Redesigning a nanobody's contacts with a HicA family toxin

The target is a type II toxin-antitoxin system HicA family toxin; the sequence here may be only one domain of it. HicA toxins are generally known as small RNA-cutting proteins held in check by a partner antitoxin, HicB.

Target sequence: MSRLNPCKRRDFIKKLRKLGFEQPRSGTRHQFMIYQQYRLTIPSNSEYSVPQLKMMIKEVENIMSREITIDEWNEL

The binder is a nanobody, a single antibody domain that usually reaches its target through three variable loops, CDR1, CDR2 and CDR3, carried on a conserved framework.

Starting binder sequence: QVQLAESGGGLVQPGGSLRLSCSASGGIDIFYIMGWYRQAPGKQRELVASILITGKGYTNYADSVKGRFTISRDNVEKRVYLEMNNLKPEDTAVYYCNAILDGTHYWGQGTQVTVSS

Predicted structure:
């Protein structure tokens, strides 16, 4: 059974790039990344806890209209 | 100069089967994820299935095709396949091969799949 682990912001960004998100852009107060016409805000903390990461991955799933399993996420 | 080539589309009766194939110039091993999307007239392009090219090759499927479609890769032929079984009229669409490298999406030209009696 695969476990989700805390994730550095830098590594989260790399995984989103692999999923097809564009390079991060600076917004007015935070970075964001674009998938097609949708934006995902990138929180400024350097590392995301498992609870925060779960919420962020859920948002990614909603933007992409697809599931991302823990095994898939860990393999990215 | 990456080029994706699809094959295997066609006209089938409900309940029928088709196998789509996708190859890439220079092979598939440079990509992180490959997959199939489809677009029916008047609808948005939607993910059908995807497969990680690296690692264990984890797959993901749209709910509407789970149990009927299977995505796979062939390491000898360097191709990605979509086996479509028990096809339904609502599966009628243009199917596009998709590959992702470093945030860039590459698309094939599309192959028509038509399910009609």
């Amino acid at each position: 059974m695969s476990r989700l682990n805390p994730c550095k912001r830098r590594d989260f960004i790399k995984k989103l790039r692999k999923l097809g998100f564009e390079q991060p852009r600076s917004g007015t107060r935070h970075q964001f990344m674009i998938y097609q016409q949708y934006r995902l805000t990138i929180p400024s903390n350097s590392e995301y806890s498992v609870p925060q990461l779960k919420m962020m991955i859920k948002e990614v799933e909603n933007i992409m209209s697809r599931e991302i399993t823990i095994d898939e996420w860990n393999e990215l | 100069q990456v080029q994706l080539a699809e094959s295997g589309g066609g006209l089938v009766q409900p309940g029928g089967s088709l196998r789509l194939s996708c190859s890439a110039s220079g092979g598939i091993d440079i990509f992180y994820i490959m997959g199939w999307y489809r677009q029916a007239p008047g609808k948005q392009r939607e993910l059908v299935a995807s497969i990680l090219i690296t690692g264990k090759g984890y797959t993901n499927y749209a709910d509407s095709v789970k149990g009927r479609f299977t995505i796979s890769r062939d390491n000898v032929e360097k191709r990605v396949y979509l086996e479509m079984n028990n096809l339904k009229p609502e599966d009628t669409a243009v199917y596009y091969c998709n590959a992702i490298l470093d945030g860039t999406h590459y698309w094939g030209q599309g192959t028509q799949v038509t399910v009609s009696s």

Residues are numbered sequentially along each chain as shown, not by an antibody numbering scheme. Structures and outcomes alike are computed: each change in binding is a structure prediction model's own judgement of the interface, not a laboratory measurement. Whether any of these nanobodies really binds is unknown.

The starting design does not sit anywhere dependable. The model produces no placement on the toxin that can be trusted, so its contacts cannot be read residue by residue. Each mutant below is compared with the running best, which at the outset is this starting design.

1. The first mutant carries I33→W, at the end of CDR1. It ranks worse than the starting design. I33 is a medium-sized, oily side chain, and tryptophan is a much larger aromatic one. Neither version is placed with confidence, so there are no dependable contacts before or after, and nothing at the interface explains the decline. The running best keeps I33.

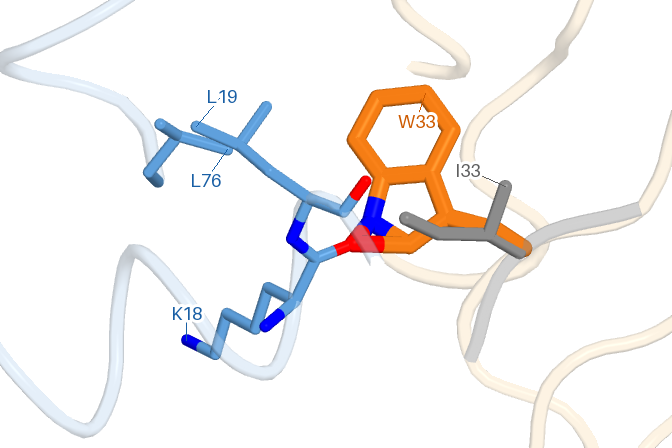
Close-up of I33→W, with the old side chain in gray, the new one in orange and target residues K18, L19 and L76 in blue; the old binder is laid onto the new pose. Each close-up shows one of several predicted models, with close polar atoms joined by dashes; the text goes by what most predictions agree on, which may be fewer bonds.

2. The next replacement is G57→K, in CDR2, and the mutant ranks worse. Glycine has no side chain, whereas lysine adds a long, flexible one with a positive charge. Again the model settles on no trustworthy placement for either version. The contacts therefore leave the result unexplained, and it would be a stretch to blame the charge or the length. G57 stays.

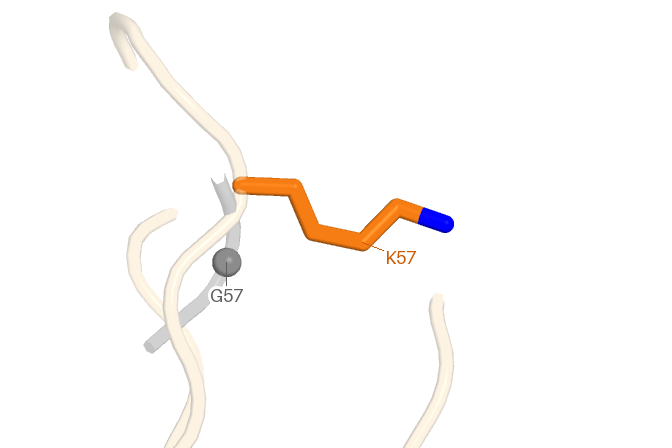
Close-up of G57→K, with no target residue close enough to be drawn.

3. I33→R returns to the end of CDR1, this time exchanging the oily side chain for a long, positively charged one. The modelled interface deteriorates. As with tryptophan at this position, the pose is undependable both before and after, so no contact can be named as lost or gained. The running best is still the starting design, with I33 in place.

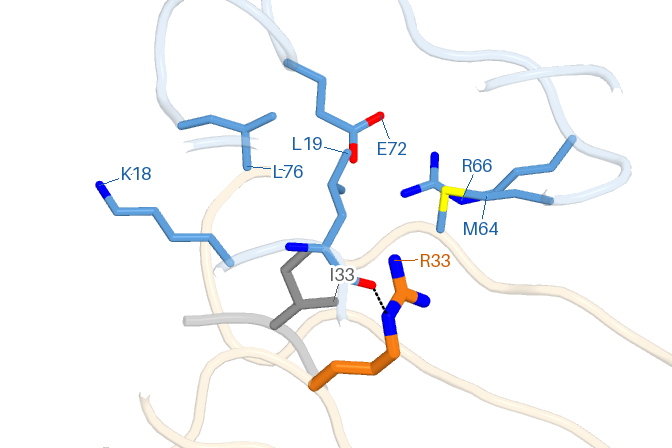
Close-up of I33→R, with target residues K18, L19, M64, R66, E72 and L76.

4. With I33→Y, the same position receives an aromatic ring that ends in a hydroxyl group. This mutant ranks better than the running best and replaces it. I33 had no dependable contacts, but Y33 now rests against the toxin's K18, L19 and L76 and hydrogen-bonds to E72. A likely reason is that tyrosine offers both a broad ring for the greasy part of this surface and a polar group for the acidic residue, a pairing that isoleucine, tryptophan and arginine do not supply in the same form. Y33 is carried forward.

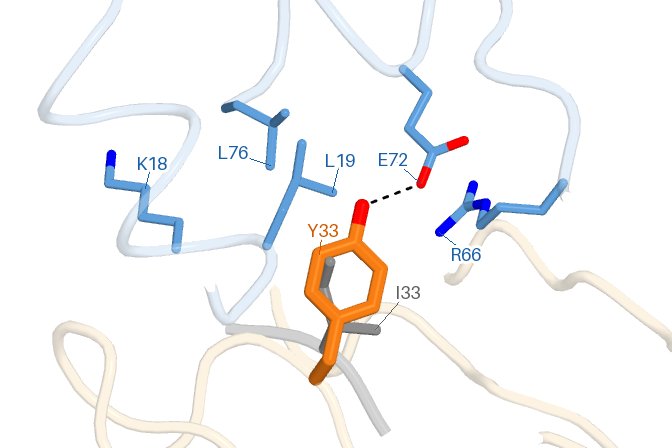
Close-up of I33→Y, with target residues K18, L19, R66, E72 and L76.

5. H105→S changes a residue near the end of CDR3, and the mutant ranks worse. In the running best, the side chain of H105 hydrogen-bonds to the backbone of the toxin's G20 and also lies against that residue. With S105 the model no longer gives a dependable placement, and neither contact can be counted on. Serine is polar too, but much smaller, so it may simply be too short to do histidine's work here. H105 is kept.

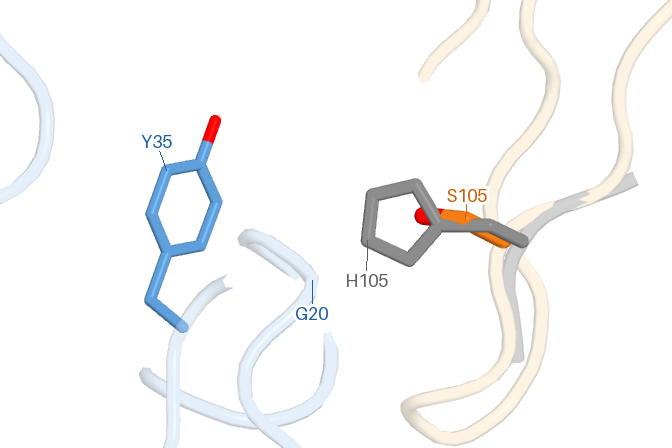
Close-up of H105→S, with target residues G20 and Y35.

6. I100→M, in CDR3, swaps one oily side chain for another of similar bulk, and the mutant ranks far worse. I100 nestles against L19 and G20 of the toxin; M100 has no trustworthy pose, so that contact is not retained. Because both residues are hydrophobic, greasiness alone cannot account for the drop. Shape may matter instead, as isoleucine is branched and compact while methionine is longer and more flexible. The running best keeps I100.

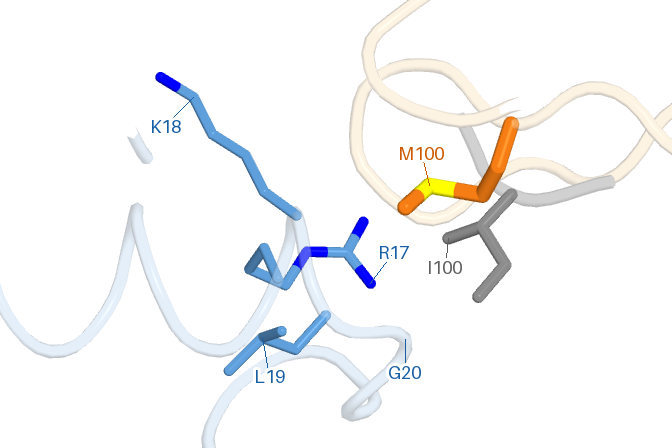
Close-up of I100→M, with target residues R17, K18, L19 and G20.

7. The G103→E mutant places an acidic side chain in CDR3 where there was none, and its modelled interface deteriorates sharply. G103 forms a hydrogen bond from its own backbone to the backbone of the toxin's R17. With E103 there is no confident placement, and that bond disappears from view. Glutamate's negative charge might have been expected to suit a neighbouring arginine, so charge attraction evidently does not rescue the mutant; the added bulk may be the problem. G103 remains.

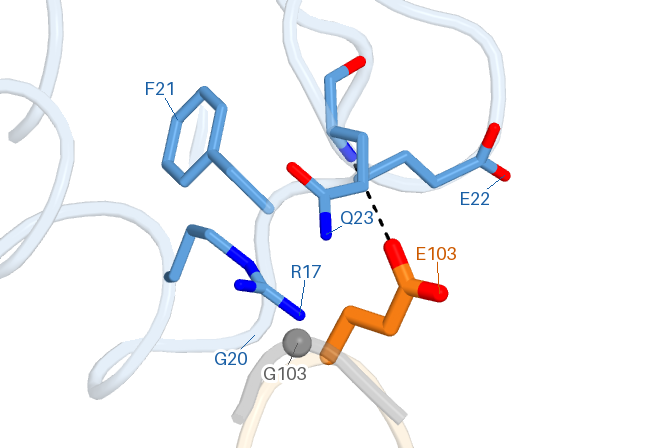
Close-up of G103→E, with target residues R17, G20, F21, E22 and Q23.

8. Y32→N, in CDR1, replaces a large aromatic side chain with a small polar one, right beside Y33. The mutant ranks far better and becomes the running best. Yet the listed contact hardly changes: Y32 lies against the toxin's K18, and so does N32. The contacts therefore do not explain the size of the gain. What can be said is that a large ring is not needed here for the contact with K18 to persist in the model. N32 now joins Y33 in the running best.

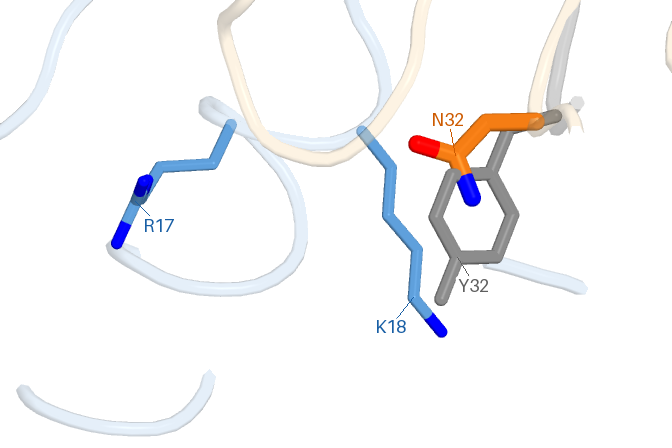
Close-up of Y32→N, with target residues R17 and K18.

9. L52→F, in CDR2, exchanges an oily, branched side chain for a flat aromatic one. The mutant ranks better and is carried forward. L52 only grazes E75 and L76 of the toxin, whereas F52 sits firmly against both and reaches E72 as well. Nearby, the binder's K56 also comes to rest against E75. The larger ring plausibly covers more of this patch, although the shift of K56 means that the gain may not belong to the ring's own contacts alone. The running best now holds N32, Y33 and F52.

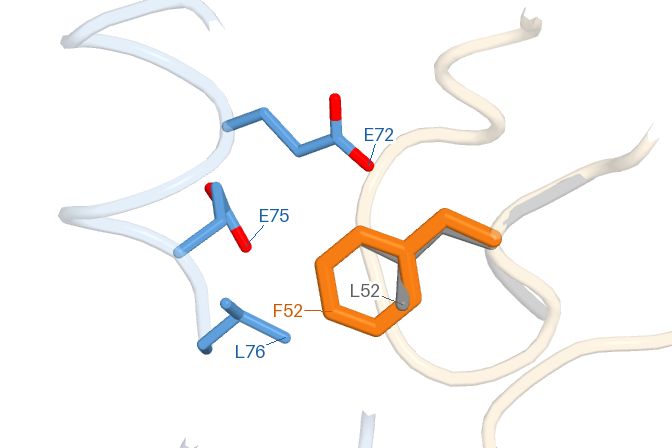
Close-up of L52→F, with target residues E72, E75 and L76.

10. I100→G strips the side chain from the CDR3 position where methionine was tried earlier, and the result ranks far worse. I100 had been resting against L19 and G20; G100 has no side chain with which to do so, and the placement ceases to be dependable. The loss of a hydrophobic contact is the simplest reading. Taken with methionine's result, it suggests that this spot needs a side chain that is both oily and suitably shaped. I100 is retained.

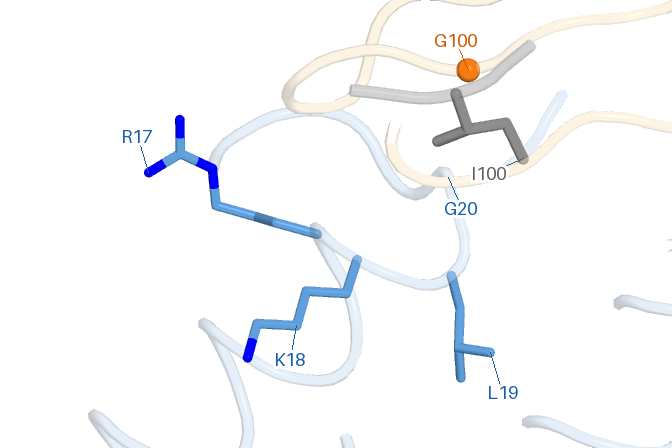
Close-up of I100→G, with target residues R17, K18, L19 and G20.

11. H105→I puts a purely oily side chain at the end of CDR3, and the mutant ranks far worse. I105 still lies against G20, but the hydrogen bond that H105 makes to that residue's backbone is gone. Elsewhere, Y33 picks up contact with E72 and loses K18, while the binder's N60 gains a hydrogen bond to E72. These gains do not compensate. The lost polar contact is a reasonable explanation, since isoleucine's side chain cannot form a hydrogen bond. The running best keeps H105.

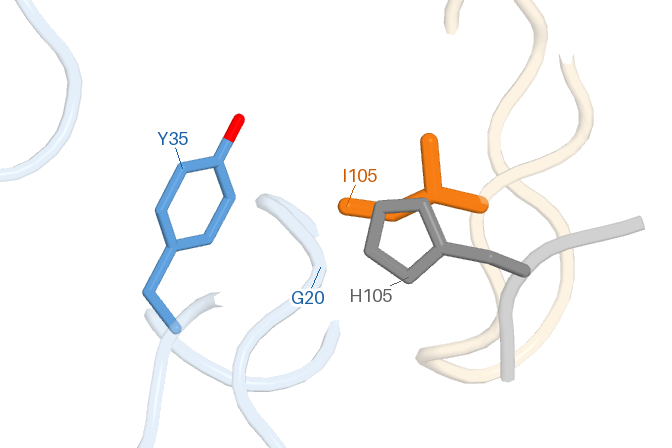
Close-up of H105→I, with target residues G20 and Y35.

12. F52→A cuts the CDR2 ring back to a single methyl group, and the mutant ranks about level with the running best. This is despite a clear change in contacts: F52 lies against E72, E75 and L76, while A52 keeps no steady hold on the toxin. The contacts do not explain why so little is lost. The result also tempers the earlier reading of L52→F, because the ring's coverage seems not to be essential. F52 stays in the running best.

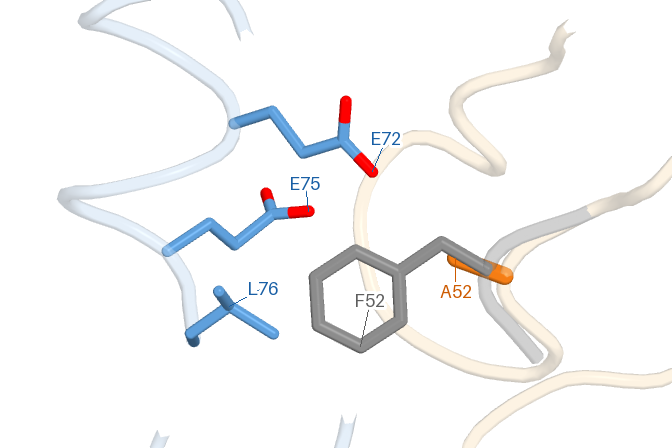
Close-up of F52→A, with target residues E72, E75 and L76.

13. H105→R lengthens the CDR3 side chain and gives it a firm positive charge; the mutant ranks far worse. H105's hydrogen bond to the backbone of G20 and its close contact there give way to loose brushes with L19, G20 and Y35. Y33 gains a hydrogen bond to the toxin's R66, which does not make up the difference. Arginine can form hydrogen bonds, so polarity alone is not enough; its length and flexibility may fit this spot poorly. H105 is kept once more.

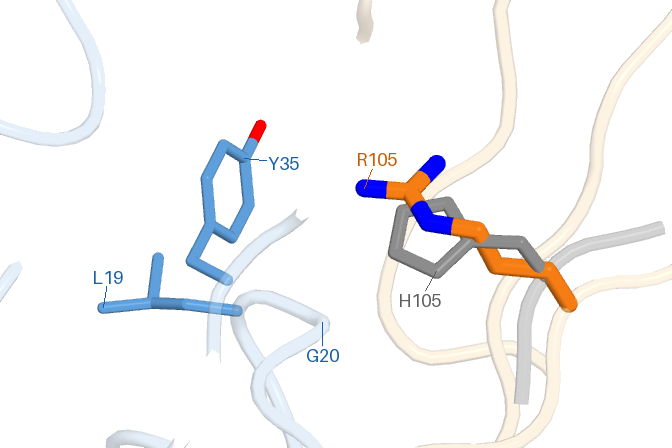
Close-up of H105→R, with target residues L19, G20 and Y35.

14. K56→V, in CDR2, trades a long, charged side chain for a short, oily one, and the mutant ranks worse. K56 rests against E75 and forms a salt bridge with it. V56 still touches E75, but an uncharged side chain cannot form that bridge. Losing the attraction between opposite charges is the likely cost. K56 remains in the running best.

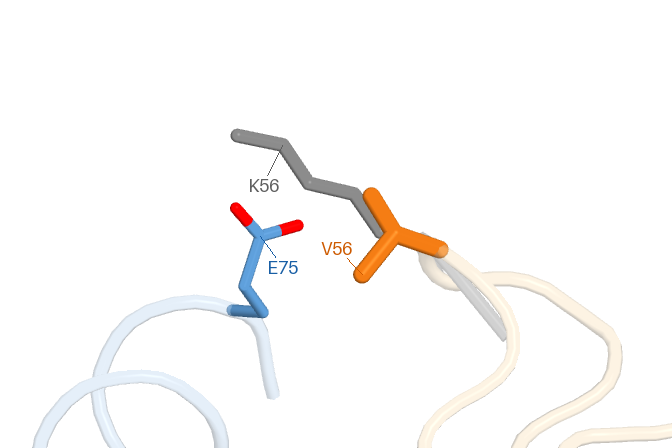
Close-up of K56→V, with target residue E75.

15. F52→I revisits CDR2 with a branched, oily side chain, and the modelled interface deteriorates greatly. F52's contacts with E72, E75 and L76 shrink to a faint touch on E75 and L76. Thinner contact cannot be the whole story, because alanine at this position has no steady contact and still holds level. Isoleucine's branched shape may be awkward here, but the contacts do not settle the matter. F52 is retained.

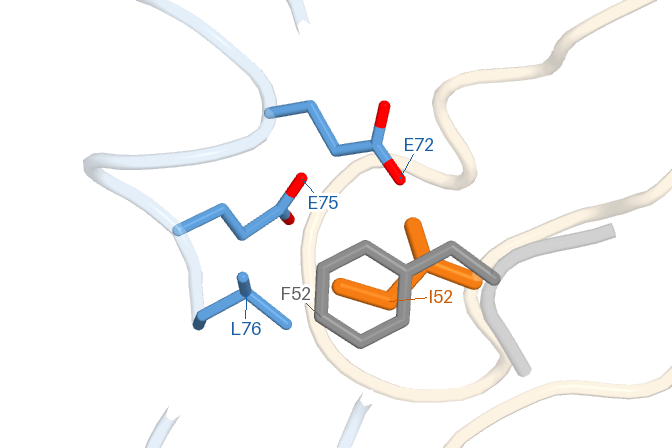
Close-up of F52→I, with target residues E72, E75 and L76.

16. F52→K replaces the ring with a long, positively charged side chain, and the mutant ranks about the same as the running best. F52 covers E72, E75 and L76; K52 keeps only the contact with E75. Attraction between lysine and this acidic residue may offset the narrower coverage. As there is no clear gain, F52 stays.

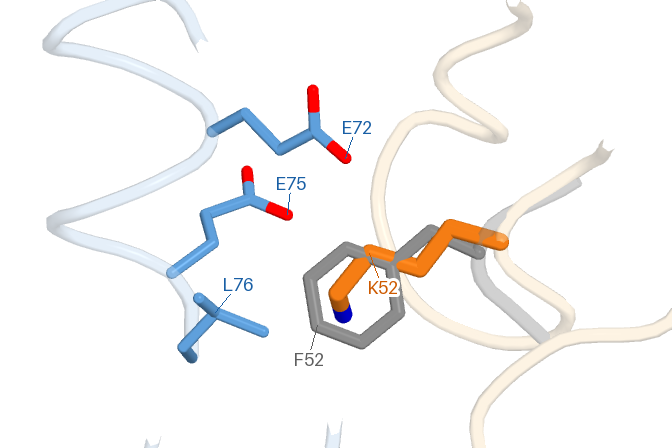
Close-up of F52→K, with target residues E72, E75 and L76.

The overall best is therefore the design with I33→Y/Y32→N/L52→F. It ranks far better than the starting design, and the model now places it with moderate confidence.

Final binder sequence: QVQLAESGGGLVQPGGSLRLSCSASGGIDIFNYMGWYRQAPGKQRELVASIFITGKGYTNYADSVKGRFTISRDNVEKRVYLEMNNLKPEDTAVYYCNAILDGTHYWGQGTQVTVSS

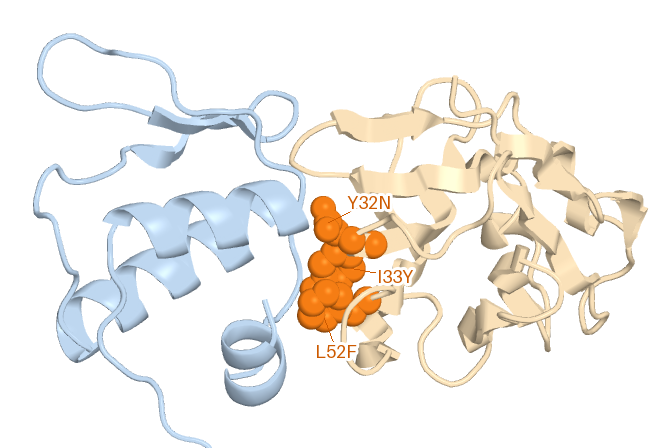
The whole final complex, with the target in pale blue, the binder in pale orange and the side chains that differ from the start shown as orange spheres.

What this target wants from a binder, as far as the predictions show, is a set of loops matched to two neighbouring kinds of surface. One is the stretch from R17 to G20, which CDR3 addresses. There, the predictions favor I100 against L19 and G20, and both a more flexible oily side chain and no side chain at all fare far worse. They favor glycine at 103, whose backbone pairs with that of R17; glutamate, the only alternative tried, is strongly disfavored. They also favor histidine at 105, where the side chain both touches G20 and hydrogen-bonds to its backbone. Serine, isoleucine and arginine each fail to keep that combination. D102 adds a hydrogen bond from its own backbone to R17, though no replacement tests it.

The other surface is the acidic patch of D71, E72 and E75, with L76 beside it. Here the predictions favor tyrosine at 33, which combines ring contacts with a hydrogen bond to E72, and lysine at 56, whose charge answers E75. Y58 also lies along the acidic residues but is untested. Position 52 is more permissive: phenylalanine improves on leucine, alanine and lysine do about as well as phenylalanine, and isoleucine is best avoided. At 32, a small polar asparagine is strongly favored over tyrosine, for reasons the contacts do not reveal. Lysine at 57 is disfavored, equally without explanation.

For a new binder to this site, the predictions favor keeping the close CDR3 fit intact, setting aromatic and positively charged side chains against the acidic patch, and not assuming that a bigger or greasier side chain will help.